Mutational analysis of a nanobody designed against a Roadblock/LAMTOR2 protein

The target was a Roadblock/LAMTOR2 domain-containing protein from Verrucomicrobiae.

Target sequence: MNPQILSSSLAALRHTGSVFGVLLTKGREVLHQDTALPDDRLAELVANLDDIAYYFEQEKRRPDQISFGYDGGNLLLFLRGDLRLLLLHHQVDEVDDLAAAATGFLKDHAMSALVEQWALERSSA

Starting nanobody, numbered sequentially along the chain: EVQLQASGGGLVQAGGSLRLSCAASGRTFGIIASAWFRQAPGKEREFVTAIFWLAGIASYTDSVKGRFTISRDNAKNTVYLEMNSLKPEDTAVYYCATTTRSRRKSLSDEERYDYWGQGTQVTVSS

The predicted pose of the binder on its target:
Amino acid sequence: MNPQILSSSLAALRHTGSVFGVLLTKGREVLHQDTALPDDRLAELVANLDDIAYYFEQEKRRPDQISFGYDGGNLLLFLRGDLRLLLLHHQVDEVDDLAAAATGFLKDHAMSALVEQWALERSSA
Amino acid sequence: EVQLQASGGGLVQAGGSLRLSCAASGRTFGIIASAWFRQAPGKEREFVTAIFWLAGIASYTDSVKGRFTISRDNAKNTVYLEMNSLKPEDTAVYYCATTTRSRRKSLSDEERYDYWGQGTQVTVSS
């Protein structure tokens, strides 16, 4: 398992299109964040995302992605079980391109032993 | 601590419309979701609708789908309930409720919500 490979892939997402923030969580645990948010705003965002993910888990209609507006930008949220990837971006018309990149990232990493191992190491730190 | 003020109730004829408001004040930092519940005389309080503040994603109980619309205005810390095609069975005290914490509970579960308004009476005459 190599956490640097995952971090490099997340950095690539950060430089895609107009992306200005990347957040990856497992449940409420932050696995990676590259955002300009202060700690209290990041915690609020993580709590919101966890609640939204839980809602969709209960609805039996589980979207793979959700796009919505946010003060100062746009949010594109990807749901894969307990794993949540959020991209903050400026250009609303790039959602399809960002979704393709994020889906590629998630296909490569979300169900892999690397992501599970990396998350376990972070949660025990 | 969050204080909630519900308003907009009243008496209306069946088929009519009302708009309820729920203004949040105090420590409104980090509001995650708001909901409307209602309680008719002699009945238990029941879920009507809820909305996530961040995403604007709404959920409705089946009996109000297509007739009621929940919305929020984040700048004003206010949630609205537009009620159309009102029926006598909609008569109840309507309570708004809000949470600032993720609760891993259904949006329809009263225990999810930390703060509650005093309620506003809606009466629909036939």
């Amino acid at each position: 398992m190599n956490p640097q490979i995952l971090s490099s892939s997340l950095a690539a997402l950060r430089h895609t299109g107009s992306v200005f923030g990347v957040l990856l969580t497992k449940g409420r645990e932050v696995l990676h964040q590259d955002t300009a948010l202060p700690d209290d705003r990041l915690a609020e965002l993580v709590a919101n995302l966890d609640d939204i993910a839980y809602y969709f888990e209960q609805e039996k209609r589980r979207p793979d992605q959700i796009s919505f507006g946010y003060d100062g930008g746009n949010l594109l949220l990807f749901l894969r079980g307990d794993l949540r990837l959020l991209l903050l971006h400026h250009q609303v018309d790039e959602v399809d391109d960002l979704a393709a990149a994020a889906t590629g990232f998630l296909k490569d990493h979300a169900m892999s032993a690397l992501v599970e191992q990396w998350a376990l190491e972070r949660s025990s730190a | 601590e969050v204080q909630l003020q519900a308003s907009g109730g009243g008496l209306v004829q069946a088929g009519g419309s009302l708009r309820l408001s729920c203004a949040a004040s105090g420590r409104t930092f980090g509001i995650i979701a708001s909901a409307w519940f209602r309680q008719a005389p002699g009945k238990e309080r029941e879920f009507v609708t809820a909305i996530f503040w961040l995403a604007g994603i709404a959920s409705y109980t089946d009996s109000v789908k297509g007739r009621f619309t929940i919305s929020r205005d984040n700048a004003k810390n206010t949630v609205y309930l537009e009620m159309n095609s009102l029926k006598p069975e909609d008569t109840a005290v309507y309570y708004c409720a809000t949470t600032t914490r993720s609760r891993r509970k259904s949006l329809s579960d009263e225990e999810r919500y930390d703060y509650w308004g005093q309620g506003t009476q809606v009466t629909v005459s036939s």

All structures and changes in binding described here were predicted by computation, and none was measured.

The first step, A55->Q/R101->W in the nanobody, was predicted to be severely damaging. In the starting design, A55 in CDR2 lay against target F68, and R101 in CDR3 grazed target D51. The variant could not be placed reliably on the target. Glutamine may have been too large or polar beside F68, but its effect could not be separated from that of the tryptophan.

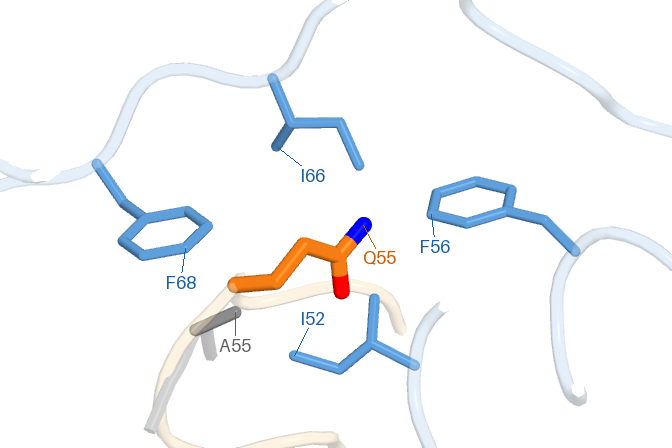
A55->Q with target I52, F56, I66 and F68, showing the old side chain in gray, the new one in orange and target residues in blue. Throughout, dashed lines are the polar contacts of just the one model drawn; some don't hold up in repeat predictions, and the text doesn't count them.

Step 2, I57->V/R103->K, was also predicted to be strongly damaging. I57 in CDR2 had rested on target Y55 and F56, while R103 in CDR3 had hydrogen-bonded through its backbone to target D51. No dependable complex emerged. Valine might cover the aromatic pair less well, although the contacts hardly explained so large a loss from conservative mutations.

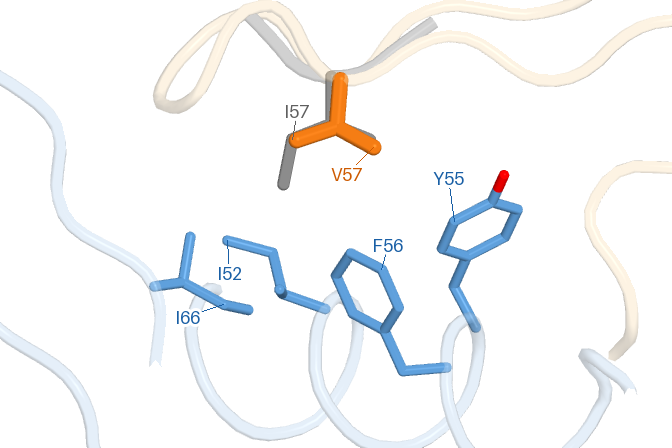
I57->V beside target I52, Y55, F56 and I66.

In step 3, K105->G alone was predicted to be highly damaging. This CDR3 lysine had only brushed target Y54, yet the variant had no well-defined binding position. So marginal a contact did not account for the result; glycine may have made the loop too flexible.

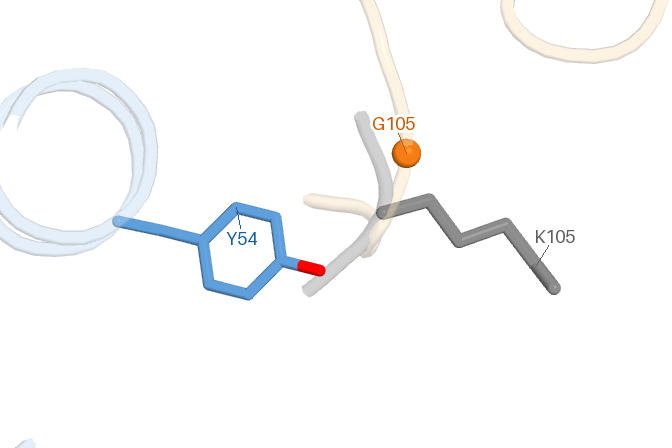
K105->G with target Y54.

The prediction for step 4, I32->F/F52->R, was severe damage. I32 in CDR1 had packed against target A47, N48 and D51, and F52 in CDR2 against target D51, I52 and Y55. The new contacts could not be modelled with confidence. Arginine was plausibly a poor substitute for an aromatic ring on this partly hydrophobic helix face.

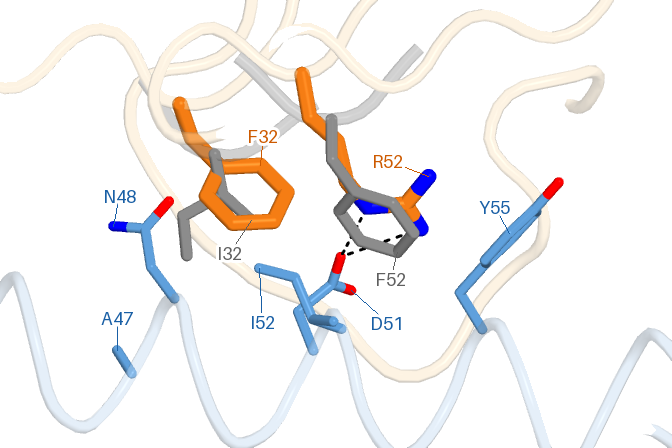
I32->F and F52->R with target A47, N48, D51, I52 and Y55.

Step 5 introduced F29->S/I32->M in CDR1 and was predicted to be advantageous. F29 had leaned on target R41 and E44, whereas serine only skimmed E44. Methionine kept the packing on target A47 and N48, though not on D51. Elsewhere, nanobody L54 reached target L75, and R103 lost its backbone bond to target D51. A small polar residue may have suited the charged patch better than a phenyl ring, but neither mutation was tested alone. This variant replaced the starting design as the parent.

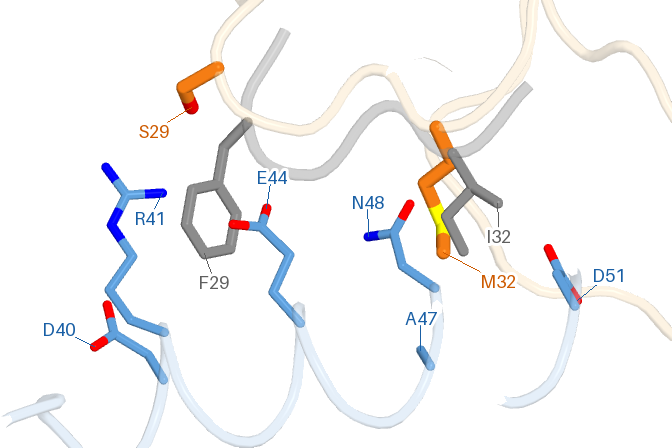
F29->S and I32->M with target D40, R41, E44, A47, N48 and D51.

T99->N, in step 6, was likewise predicted to be advantageous. The CDR3 threonine had made no consistent contact, while asparagine came just within reach of target D51. Nanobody M32 gained packing on that aspartate, and S102 lost its packing on target A47. The longer amide may have improved the polar fit around D51. N99 was carried forward in the new parent.

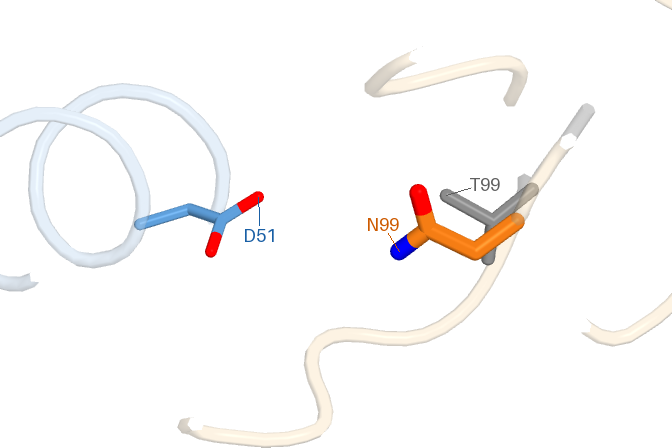
T99->N with target D51.

Step 7, L54->K/S59->T in CDR2, was predicted to be very damaging. L54 had packed against target N48 and F68; lysine instead formed a salt bridge with target E44 and lay against Y70. T59 retained the packing on target Y55 and added a hydrogen bond to it, while nanobody S102 lost its bond to target R28. The new polar contacts apparently did not make up for these losses.

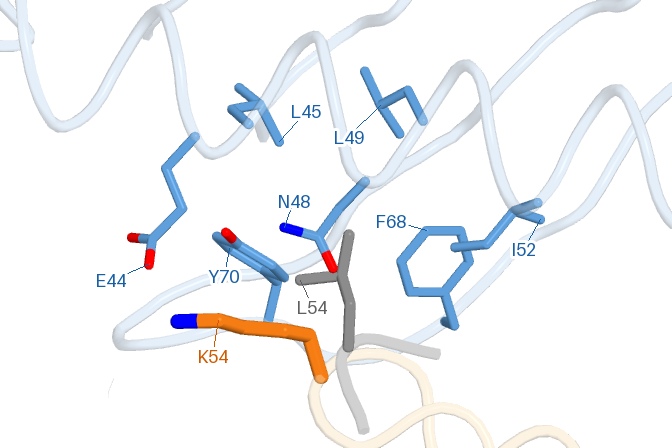
L54->K among target E44, L45, N48, L49, I52, F68 and Y70.

In step 8, F52->W/S102->D was predicted to be damaging. Tryptophan stayed on target I52 and Y55 and exchanged packing on D51 for a hydrogen bond. In CDR3, aspartate turned the serine's hydrogen bond to target R28 into a salt bridge, but sat close to target D50 and D51, where repulsion may have outweighed that gain. Nanobody R104 also lost its backbone bond to target Y54.

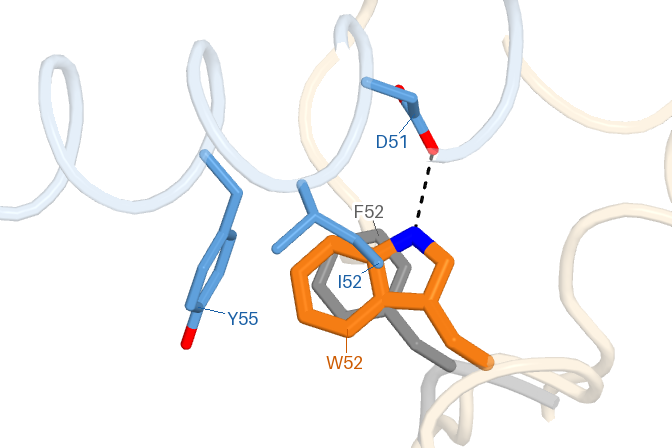
F52->W with target D51, I52 and Y55.

Damage was also predicted for step 9, F52->L/I57->R. Leucine kept only target Y55, giving up the phenylalanine's contacts with D51 and I52. R57 lay across target Y55 and F56, where isoleucine in the parent had engaged F56 alone. Nanobody S29 and S102 gained hydrogen bonds, but S59 no longer packed against target Y55. Poorer hydrophobic coverage of the helix was a possible cause.

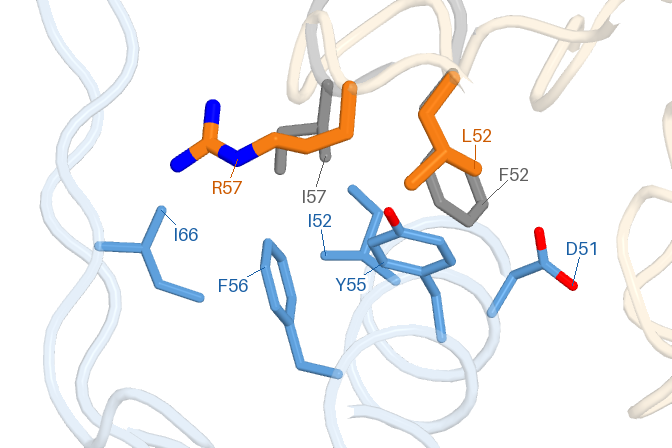
F52->L and I57->R with target D51, I52, Y55, F56 and I66.

Step 10 combined L54->Y/S102->M and was predicted to be severely damaging. Tyrosine contacted target L45 and N48, leaving behind the F68 contact made by leucine. Methionine pressed against target D50 and D51 without the serine's hydrogen bond to R28. The nanobody shifted and its M32 lost contact with target N48, suggesting that one or both larger side chains did not fit.

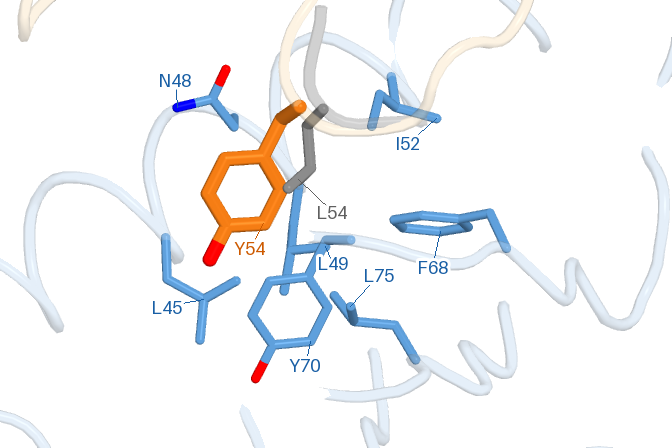
L54->Y among target L45, N48, L49, I52, F68, Y70 and L75.

Step 11, A58->T/R104->H, was predicted to be advantageous. Position 58 in CDR2 remained in only faint contact with target Y55. In CDR3, R104 had formed a salt bridge with target D50 but lay near the positive target R84. Histidine hydrogen-bonded to and packed against D50, kept the packing and backbone bond to target Y54, and avoided that repulsion, which may explain the gain. Nanobody N99 and S102 also gained hydrogen bonds to target D51 and D50, respectively. Both mutations entered the parent.

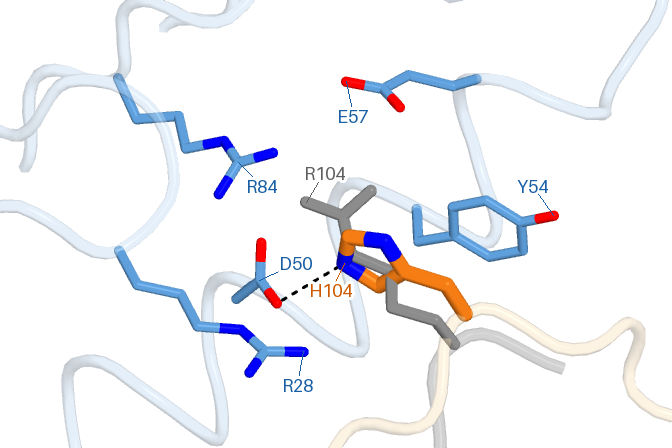
R104->H with target R28, D50, Y54, E57 and R84.

L54->I/H104->R, in step 12, was predicted to be damaging. Isoleucine preserved the contacts with target N48, I52 and F68 but traded L75 for Y70. The restored arginine regained its salt bridge to target D50 while approaching target R28 and R84, and nanobody S102 lost a bond to the target D51 backbone. This was consistent with a cost for positive charge at 104, though isoleucine may have contributed.

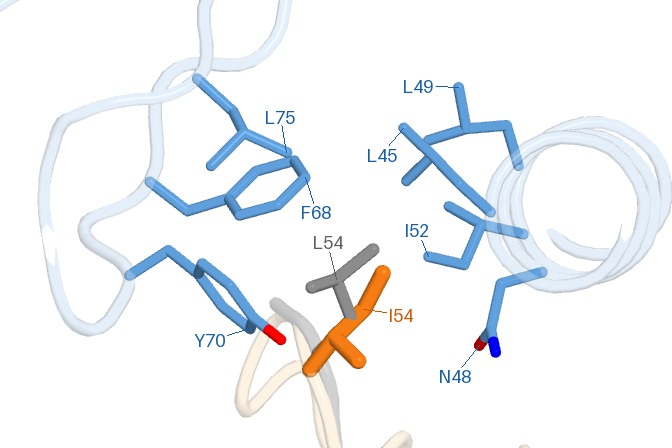
L54->I among target L45, N48, L49, I52, F68, Y70 and L75.

In step 13, A33->G/T58->K was predicted to be tolerated, with essentially no change. A33 in CDR1 and T58 had only grazed target D51 and Y55, respectively, and neither replacement held a steady contact. Nanobody S59 lost its packing on target Y55. Both mutated positions appeared peripheral to the contact surface, and the parent was retained.

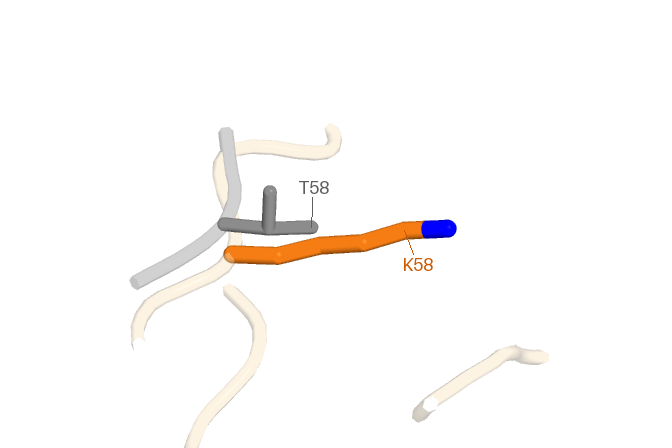
T58->K, with no target residue near enough to be drawn.

Step 14, S29->R/M32->F, was also predicted to be tolerated. Arginine gave up the serine's hydrogen bond to target E44 and approached the like-charged R41, while phenylalanine covered target A47, N48 and D51 as methionine had. Nanobody H104 lost its packing on target D50. The acceptance of F32 pointed to F52->R as the likelier problem in step 4, albeit in a different background. Neither mutation was kept.

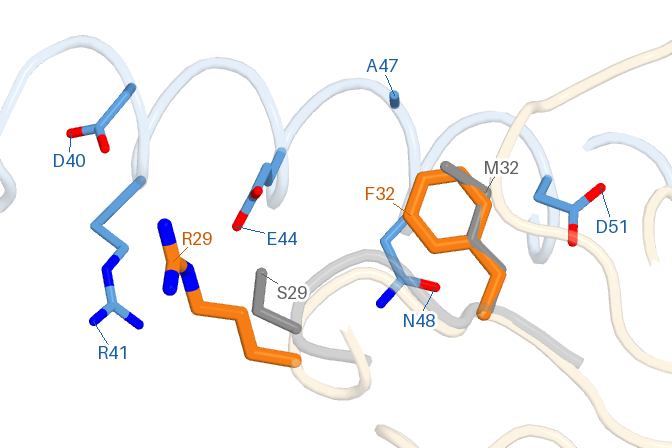
S29->R and M32->F with target D40, R41, E44, A47, N48 and D51.

For step 15, F52->T/S102->V, the predicted effect was strongly damaging. F52 had covered target D51, I52 and Y55, and S102 had hydrogen-bonded with target R28, D50 and D51, partly through backbone atoms. No reliable binding arrangement was found. Threonine offers much less packing surface and valine lacks a hydroxyl, so either could have been responsible.

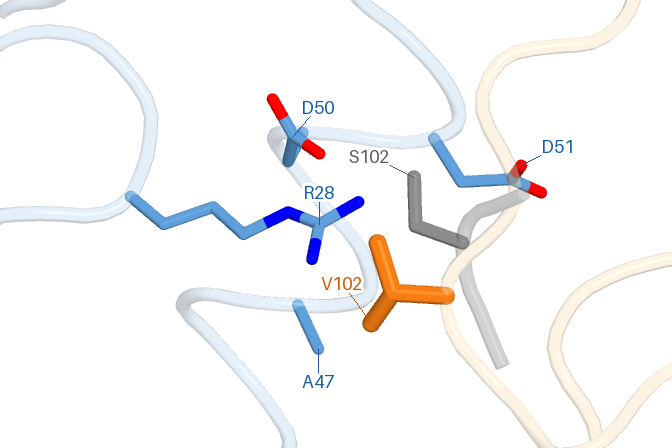
S102->V, laid onto the parent's pose, with target R28, A47, D50 and D51.

The single mutation of step 16, R112->M, was predicted to be highly damaging. The CDR3 arginine had formed a salt bridge with target D51, which methionine scarcely reached. Nanobody N99 lost its bond to that aspartate, L54 lost its packing on target I52, and S102 rearranged its hydrogen bonds. The charge pair therefore appeared to support the surrounding interface as well.

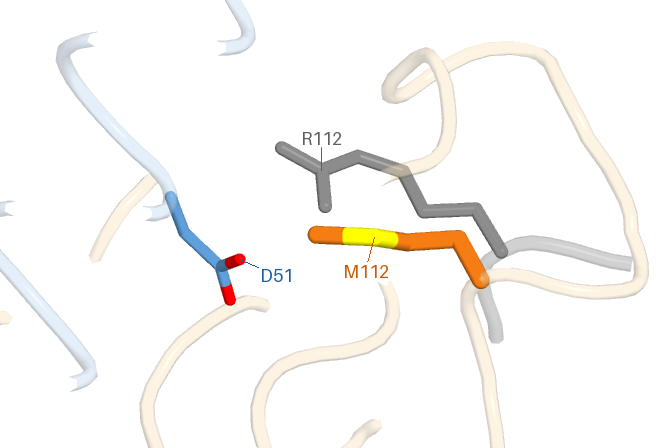
R112->M with target D51.

Step 17, A33->K/I57->D, was predicted to be severely damaging. A33 had lain at the edge of target D51, and I57 had rested on target F56; the variant could not be positioned with confidence. A carboxylate probably suited that aromatic surface poorly, and lysine may have been too large for a site that accepted alanine or glycine.

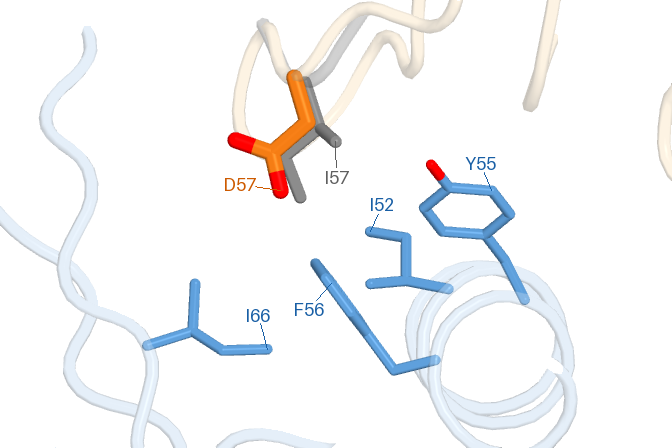
I57->D, laid onto the parent's pose, with target I52, Y55, F56 and I66.

The best design was the parent established in step 11, carrying F29->S/I32->M/A58->T/T99->N/R104->H. It was predicted to bind far better than the starting nanobody, with moderate confidence in the modelled interface.

Final sequence: EVQLQASGGGLVQAGGSLRLSCAASGRTSGIMASAWFRQAPGKEREFVTAIFWLAGITSYTDSVKGRFTISRDNAKNTVYLEMNSLKPEDTAVYYCATNTRSRHKSLSDEERYDYWGQGTQVTVSS

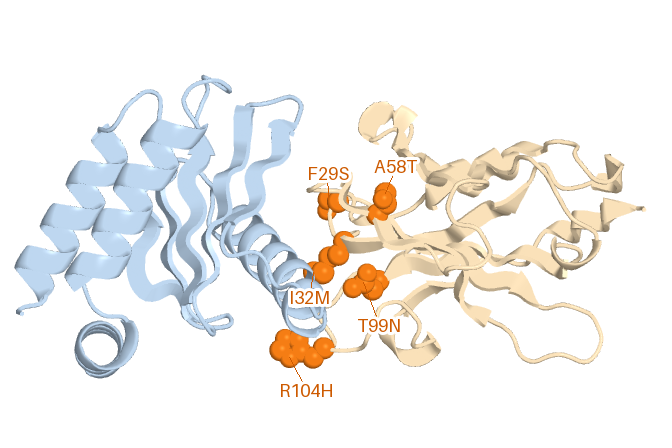
The whole final complex, with the target in pale blue, the nanobody in pale orange and side chains that differ from the start as orange spheres.

Overall, the predictions favored hydrophobic coverage of the target's helix and adjoining strands. In the nanobody, this meant methionine or phenylalanine at 32 over target A47 and N48, phenylalanine at 52 over target I52 and Y55, leucine at 54 and alanine at 55 against target F68, and isoleucine at 57 on target F56. Around the acidic target pair D50 and D51, they favored neutral hydrogen-bonding residues in CDR3 (N99, S102 and H104), together with the salt bridge from R112.

The predictions disfavored removing nanobody R112 or placing glycine at 105, each of which was tested alone. Less directly, paired mutations argued against charges at nanobody positions 52, 54 and 57, a smaller side chain at 52, an acidic or hydrophobic residue at 102, and arginine at 104 beside the target's own arginines.